Q: The target is a bacterial FMN reductase: MRLRVLGLAGSPRRRGNTELLLDQVLAGAANRGAQTEKLILADMRIGPCRECDSCSETGRCVQQDDYQLLYPRLIKAERIVLAAPIFFTGLPAQAKAFIDRCQCFWARKHVLKDPLPSTDTGVQRQGFLVSTAGGADVSFQCAIRAVKAFLETLDAQYGGELSFPGVDEKGAILNHPTALEDAFALGKSLARPGEG

The starting binder is a nanobody, numbered sequentially along its chain: DVQLVESGGGLVHPGGSLRLSCAASGRTLFLNTMGWFRQAPGKDREFVAAIRWSDGRTYYADSVQGRFTISRDNDKNSVYLQMNSLKPEDTAVYYCAANHLFNLTSKKEDYLYWGRGTQVTVSS

Computed backbone of the complex, before any changes:
Amino acid sequence: MRLRVLGLAGSPRRRGNTELLLDQVLAGAANRGAQTEKLILADMRIGPCRECDSCSETGRCVQQDDYQLLYPRLIKAERIVLAAPIFFTGLPAQAKAFIDRCQCFWARKHVLKDPLPSTDTGVQRQGFLVSTAGGADVSFQCAIRAVKAFLETLDAQYGGELSFPGVDEKGAILNHPTALEDAFALGKSLARPGEG
Amino acid sequence: DVQLVESGGGLVHPGGSLRLSCAASGRTLFLNTMGWFRQAPGKDREFVAAIRWSDGRTYYADSVQGRFTISRDNDKNSVYLQMNSLKPEDTAVYYCAANHLFNLTSKKEDYLYWGRGTQVTVSS
């Protein structure tokens, strides 16, 4: 059975630096036989969590928008890659809105004690951050902490990050000496079953 | 939750060689890169070399390029630093470091886990 790699493009703009990196990650995974899918968060209607607490009863968010398309994919994917730039030390608003909607997984795990089913392959879920920042000295730690917290709700392990400071203008990542090659290599490594 | 233990340091004459080892233990599954830094007395820690687990790609400081070789043994969760043509200015405590960052980096701030160090002394 082939590993499922879900790529989430979290940039507010299409074909920006992090989406270009994500495309290479998915190409690398596909090169090693993974089943890949890319979803563009900016093209999806995903509103913020409204803290209504309905998910404490069912483990599902009641808000009917495009998040409902993500829920089953998050359960099935053995690898989740979030690609997003750094905005104001953290993730962009659309990416963070998506993450906040994963409160339903937190409720499922901690309130309902209803573990997620195993993936089709039985392989441990892992997630990864792919990111860029305009400033040379920008920290990625706030985004990493948000991704770790989100992955914990899926019982997914944080597998690490690929991050590039000093990359601002659209398409600038194409001129970076190693970035696209590193992204492809990451994709190849993600297609392997976990060793743990 | 990750422990790094260096070994192989010692005293050597200029022009000589040493091989350093670093064994990683604990929750090592998610280490993406490992490397070596060094610190001479009165100086800041400086980058020496790094290697990526998944594909073995390497990155070297200019001062050691061509003289030092970093390598890995995935089965033993270990990295090695072969140091040839040693000079007195290579005298330092050598530290093994690791992180979850997939891209190779020379910035010490990007490394999360550190060993206790092993002394290398190059002296007549």

A: Every structure and outcome here is a computed prediction, with no laboratory measurement behind it.

Q: Is the binder improved by swapping phenylalanine 30 to tyrosine and phenylalanine 102 to serine?

A: It appears not; predicted binding worsens greatly. The binder's Phe102, in CDR3, lies against the target's Phe128, Leu162, Ala185 and Leu186, while its Phe30 meets target Gln157. The variant has no reliable pose. Serine probably cannot cover that hydrophobic patch, though either swap could contribute.

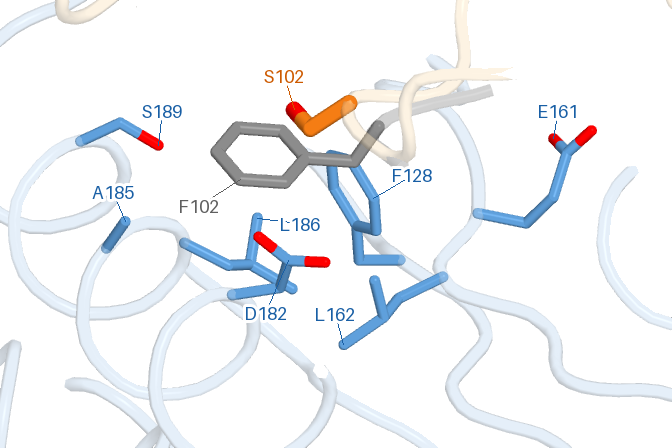
Phenylalanine 102 to serine, overlaid on the earlier pose, with the old side chain gray, the new orange, and target residues including Leu162 and Leu186 blue. Dashes in these pictures mark polar contacts in a single prediction; the description keeps to bonds found in a majority of the models.

Q: Is histidine 100 to glutamine, with asparagine 103 to glycine, favourable or unfavourable?

A: Unfavourable, by prediction. Gln100 keeps histidine's backbone hydrogen bond to target Glu161 and adds a bond to target Tyr158. However, Gly103 gives up asparagine's bond to the target's Ser163 backbone and its packing against Phe164. Glycine may also loosen the loop.

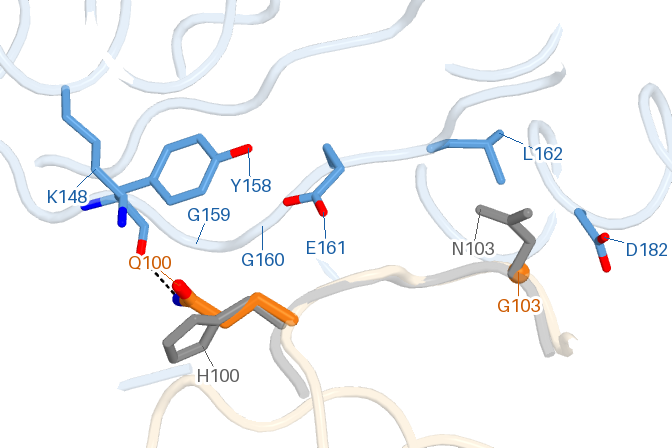
Histidine 100 to glutamine and asparagine 103 to glycine, near target Tyr158, Glu161 and Leu162.

Q: Would phenylalanine 30 to arginine plus histidine 100 to valine make a stronger or weaker candidate?

A: Much weaker, it seems. The ring that meets target Gln157 is gone, and branched valine might disturb the backbone pairing with target Glu161. With no dependable placement, the cause stays uncertain.

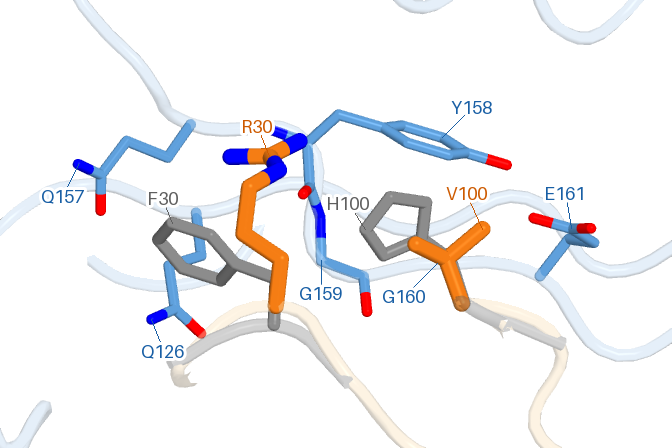
Phenylalanine 30 to arginine and histidine 100 to valine, overlaid on the earlier pose near target Gln157 and Glu161.

Q: Suppose I swap phenylalanine 30 to glutamine and leucine 101 to tryptophan. What happens to binding?

A: Predicted binding falls sharply, and no clear pose emerges. Leu101 rests against target Glu161, where tryptophan may be too bulky, but losing the binder's Phe30 could matter as much.

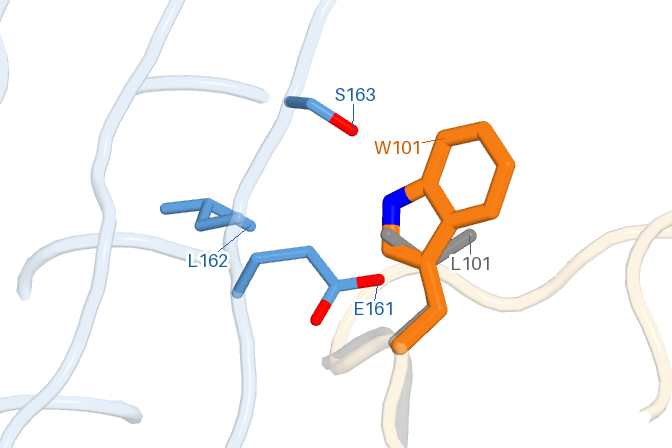
Leucine 101 to tryptophan, beside target Glu161, Leu162 and Ser163.

Q: Is binding better after histidine 100 to serine?

A: Better, yes, as modelled. Ser100 keeps the backbone bond to target Glu161 and adds a side-chain hydrogen bond to it, so a short hydroxyl seems to fit well. The binder's Phe30 gains contact with target Gly159, and its Phe102 trades target Phe128 for Ser189. This becomes the incumbent, the design that further swaps build on.

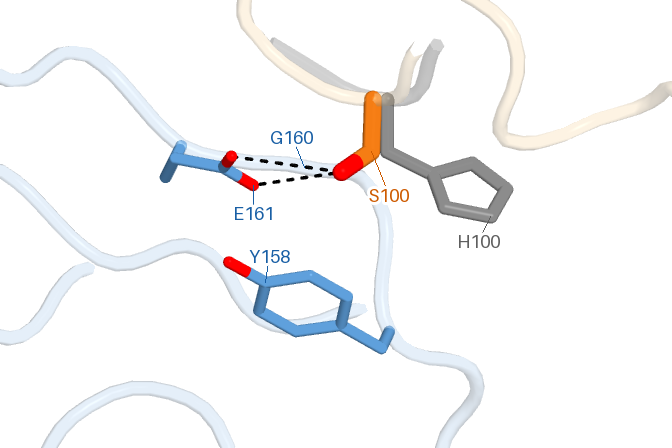
Histidine 100 to serine, beside target Tyr158, Gly160 and Glu161.

Q: Is the incumbent improved by phenylalanine 102 to threonine and asparagine 103 to leucine?

A: It appears not; computed binding is far worse, with no trustworthy pose. Threonine is probably too small to span the target's Leu162 and Leu186, and leucine's side chain cannot replace asparagine's hydrogen bond to target Ser163.

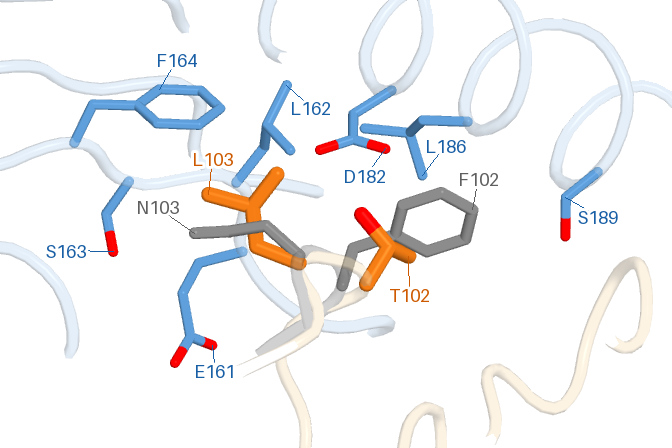
Phenylalanine 102 to threonine and asparagine 103 to leucine, overlaid on the earlier pose near target Leu162, Ser163 and Leu186.

Q: Is serine 54 to alanine, with leucine 101 to glutamine, favourable or unfavourable?

A: Favourable in the prediction, and both swaps join the incumbent. Where leucine only leaned on target Glu161, Gln101 bonds to it through the backbone and also hydrogen-bonds to target Ser163. The binder's Asn103 gains packing against target Asp182. Position 54, in CDR2, only grazes target Ser189 before and after, so glutamine offers the likelier explanation, though this step doesn't isolate it.

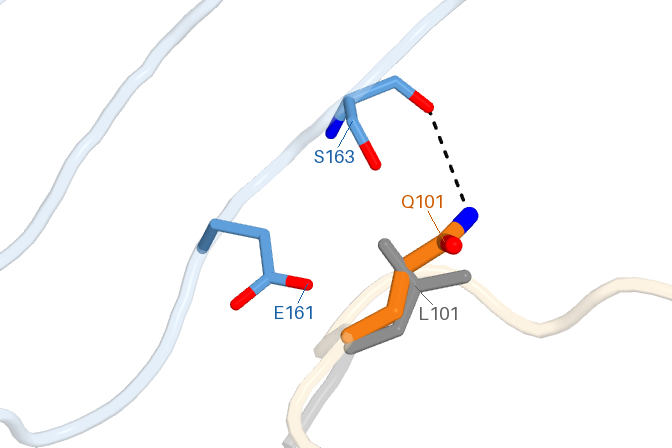
Leucine 101 to glutamine, beside target Glu161 and Ser163.

Q: Would arginine 52 to threonine plus serine 100 to arginine be stronger or weaker?

A: Far weaker, the prediction suggests, with no settled placement. Threonine cannot make Arg52's salt bridge to target Asp182, and a long arginine may crowd the spot where Ser100 bonds to target Glu161.

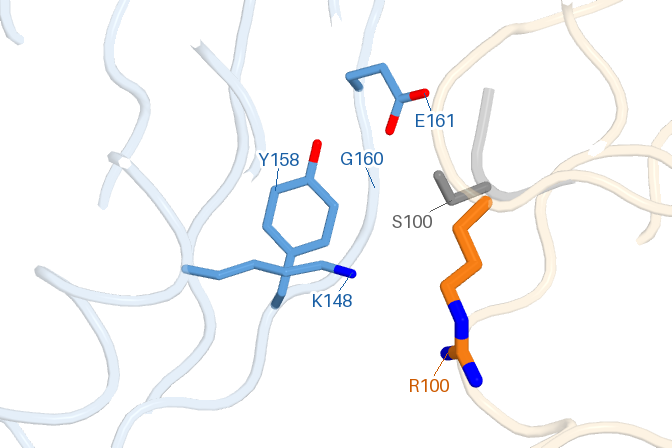
Serine 100 to arginine, overlaid on the earlier pose near target Lys148, Tyr158 and Glu161.

Q: What happens if I introduce alanine 54 to threonine and serine 100 to asparagine?

A: Expected binding drops steeply. Thr54 sits more snugly against target Ser189, but Asn100 loses serine's hydrogen bonds to target Glu161. The binder's Gln101 also loses its backbone bond there, and its Asn103 slips off target Phe164 and Asp182, suggesting that the loop is displaced.

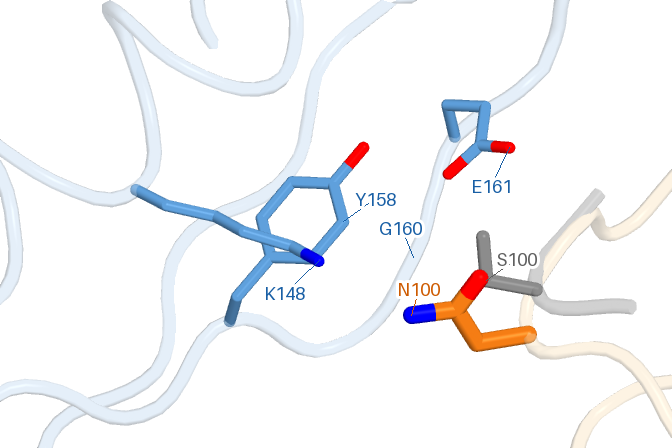
Serine 100 to asparagine, near target Tyr158, Gly160 and Glu161.

Q: Is binding better after asparagine 32 to histidine and alanine 54 to threonine?

A: No, it is predicted to be much worse. His32 keeps asparagine's bond to the target's Gly159 backbone, Thr54 skims target Ser189 as alanine does, and the binder's Arg57 even gains contacts with target Thr178 and Asp182. The contacts don't explain this result.

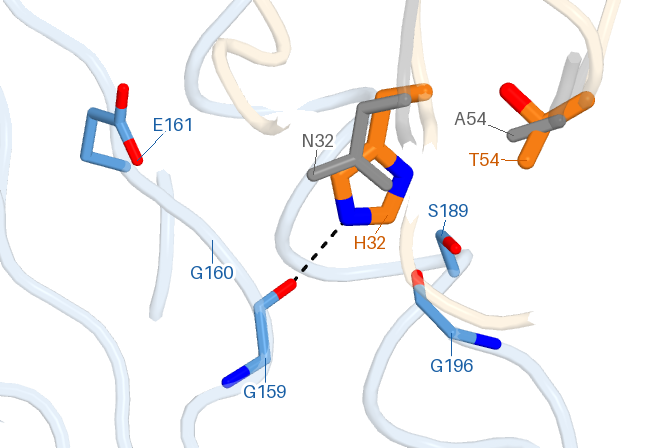
Asparagine 32 to histidine and alanine 54 to threonine, near target Gly159 and Ser189.

Q: Do leucine 29 to arginine and phenylalanine 102 to valine improve the binder?

A: Apparently not; modelled binding worsens greatly. Position 29 stays at the fringe of the interface. Val102 retains the backbone bond to target Glu161 but no longer packs against target Ala185 or Ser189, which suggests that being hydrophobic is not enough without the ring's reach.

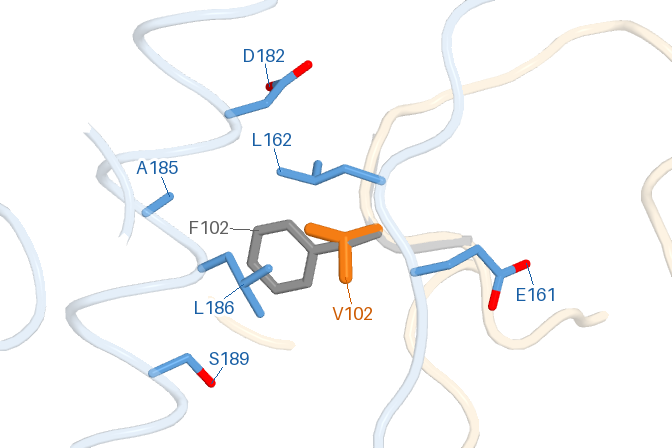
Phenylalanine 102 to valine, among target Leu162, Ala185, Leu186 and Ser189.

Q: Is asparagine 103 to alanine favourable or unfavourable?

A: Neither; it looks neutral in the prediction, so the incumbent stays. Ala103 still meets target Phe164 but drops the bond to target Ser163 and the packing against Leu162 and Asp182. Those contacts seem dispensable.

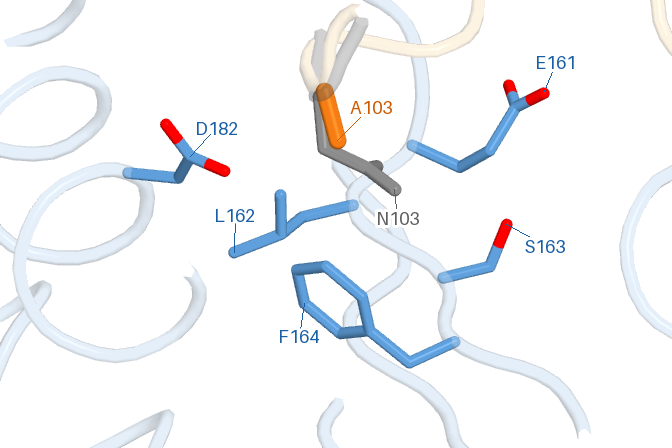
Asparagine 103 to alanine, near target Ser163, Phe164 and Asp182.

Q: Would asparagine 99 to threonine plus leucine 112 to glutamine give a stronger or weaker candidate?

A: Stronger, by prediction, and both swaps are carried forward. Thr99 brushes target Glu161, whereas asparagine has no consistent contact, and position 112 remains only lightly in touch with target Gln141. Such faint contacts don't account for the gain.

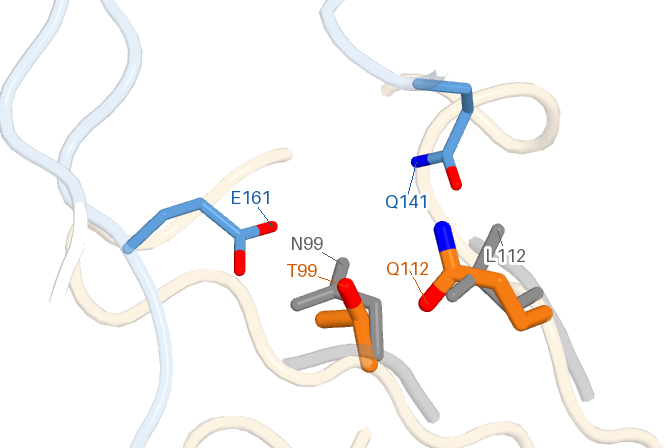
Asparagine 99 to threonine and leucine 112 to glutamine, with target Gln141 and Glu161.

Q: What happens to binding with aspartate 55 to leucine and phenylalanine 102 to valine?

A: Computed binding decreases greatly, and the pose becomes uncertain. Asp55 hardly reaches target Ala185, whereas Phe102 covers the hydrophobic patch, so the missing ring is the more plausible cause.

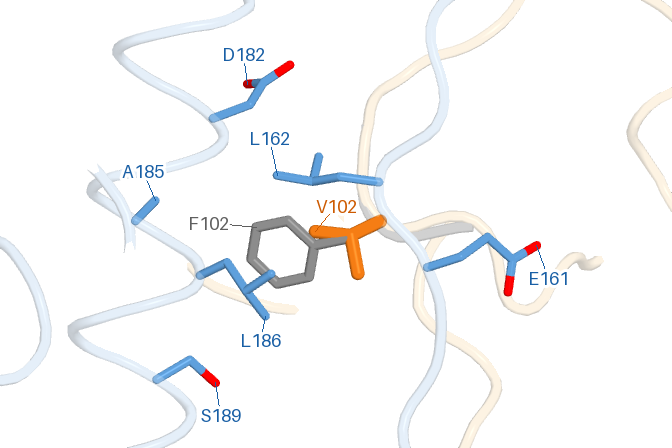
Phenylalanine 102 to valine, near target Leu162, Ala185 and Leu186.

Q: Is binding better after phenylalanine 102 to serine and asparagine 103 to valine?

A: No, the prediction is far worse and gives no convincing placement. Both the ring against target Leu162 and Leu186 and the amide that bonds to target Ser163 are removed. Since alanine is tolerated at 103, the ring probably matters more.

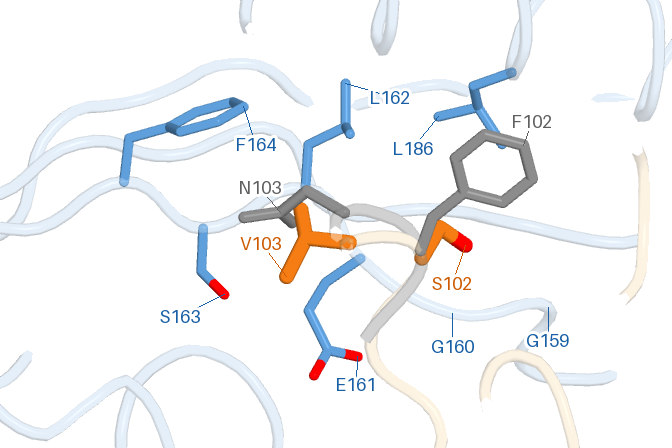
Phenylalanine 102 to serine and asparagine 103 to valine, overlaid on the earlier pose near target Leu162, Phe164 and Leu186.

Q: Is the incumbent improved by phenylalanine 102 to histidine?

A: It appears not; predicted binding is much worse, and this step isolates the position. His102 keeps the backbone bond to target Glu161 and adds a bond to Gly159, but leaves target Ala185 and Ser189. The binder's Gln101, Asn103 and Lys107 lose contacts too. A smaller, polar ring seems a poor match for this greasy surface.

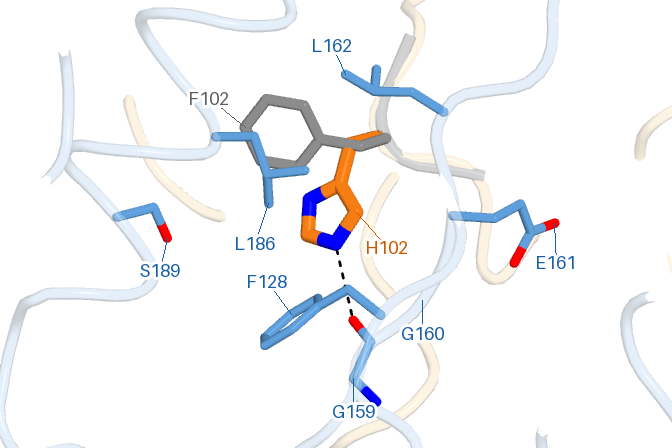
Phenylalanine 102 to histidine, among target Gly159, Glu161, Leu162 and Leu186.

Q: Is arginine 52 to tyrosine, with lysine 107 to glycine, favourable or unfavourable?

A: Strongly unfavourable as computed, with no reliable pose. Tyrosine cannot supply Arg52's salt bridge to target Asp182, and glycine lacks the side chain that links Lys107 to the target's Ala136 backbone. Either loss could be responsible.

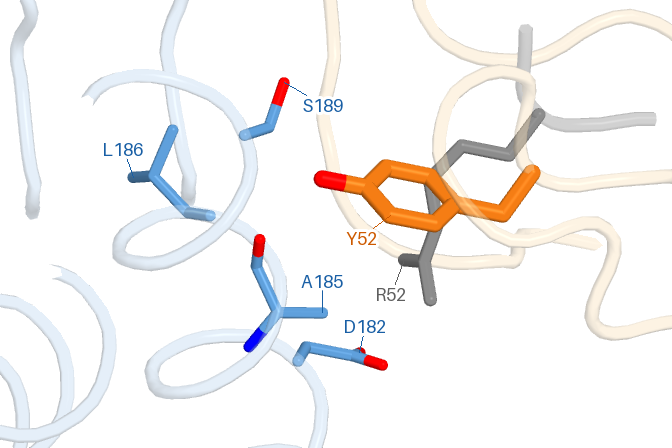
Arginine 52 to tyrosine, near target Asp182, Ala185 and Leu186.

Q: Which design comes out best?

A: The one combining serine 54 to alanine, asparagine 99 to threonine, histidine 100 to serine, leucine 101 to glutamine and leucine 112 to glutamine. It is predicted to bind far better than the start, with a confidently modelled interface.

Its sequence is: DVQLVESGGGLVHPGGSLRLSCAASGRTLFLNTMGWFRQAPGKDREFVAAIRWADGRTYYADSVQGRFTISRDNDKNSVYLQMNSLKPEDTAVYYCAATSQFNLTSKKEDYQYWGRGTQVTVSS

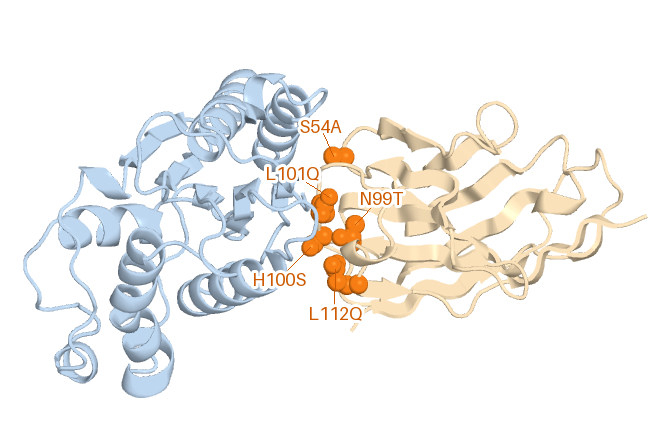
The whole final complex, with the target pale blue, the binder pale orange and the changed side chains as orange spheres.

Q: So what does this target want from a binder?

A: The predictions favour a CDR3 that pairs its backbone with the target strand at Glu161 and sets Phe102 against the target's Leu162, Ala185, Leu186 and Ser189. Beside it, they favour a small hydroxyl at 100 for target Glu161 and, less certainly, glutamine at 101 for target Ser163. Position 103 accepts asparagine or alanine.

Around that core, the best design keeps salt bridges from Arg52 and Arg57 to target Asp182 and Glu181, Phe30 and Asn32 against target Gly159, and Lys107 bonded to target Ala136, though none is tested alone.

The predictions argue against smaller or more polar residues at 102 above all. Paired swaps also caution against larger side chains at 100, threonine at 54, and replacing Phe30 or Arg52.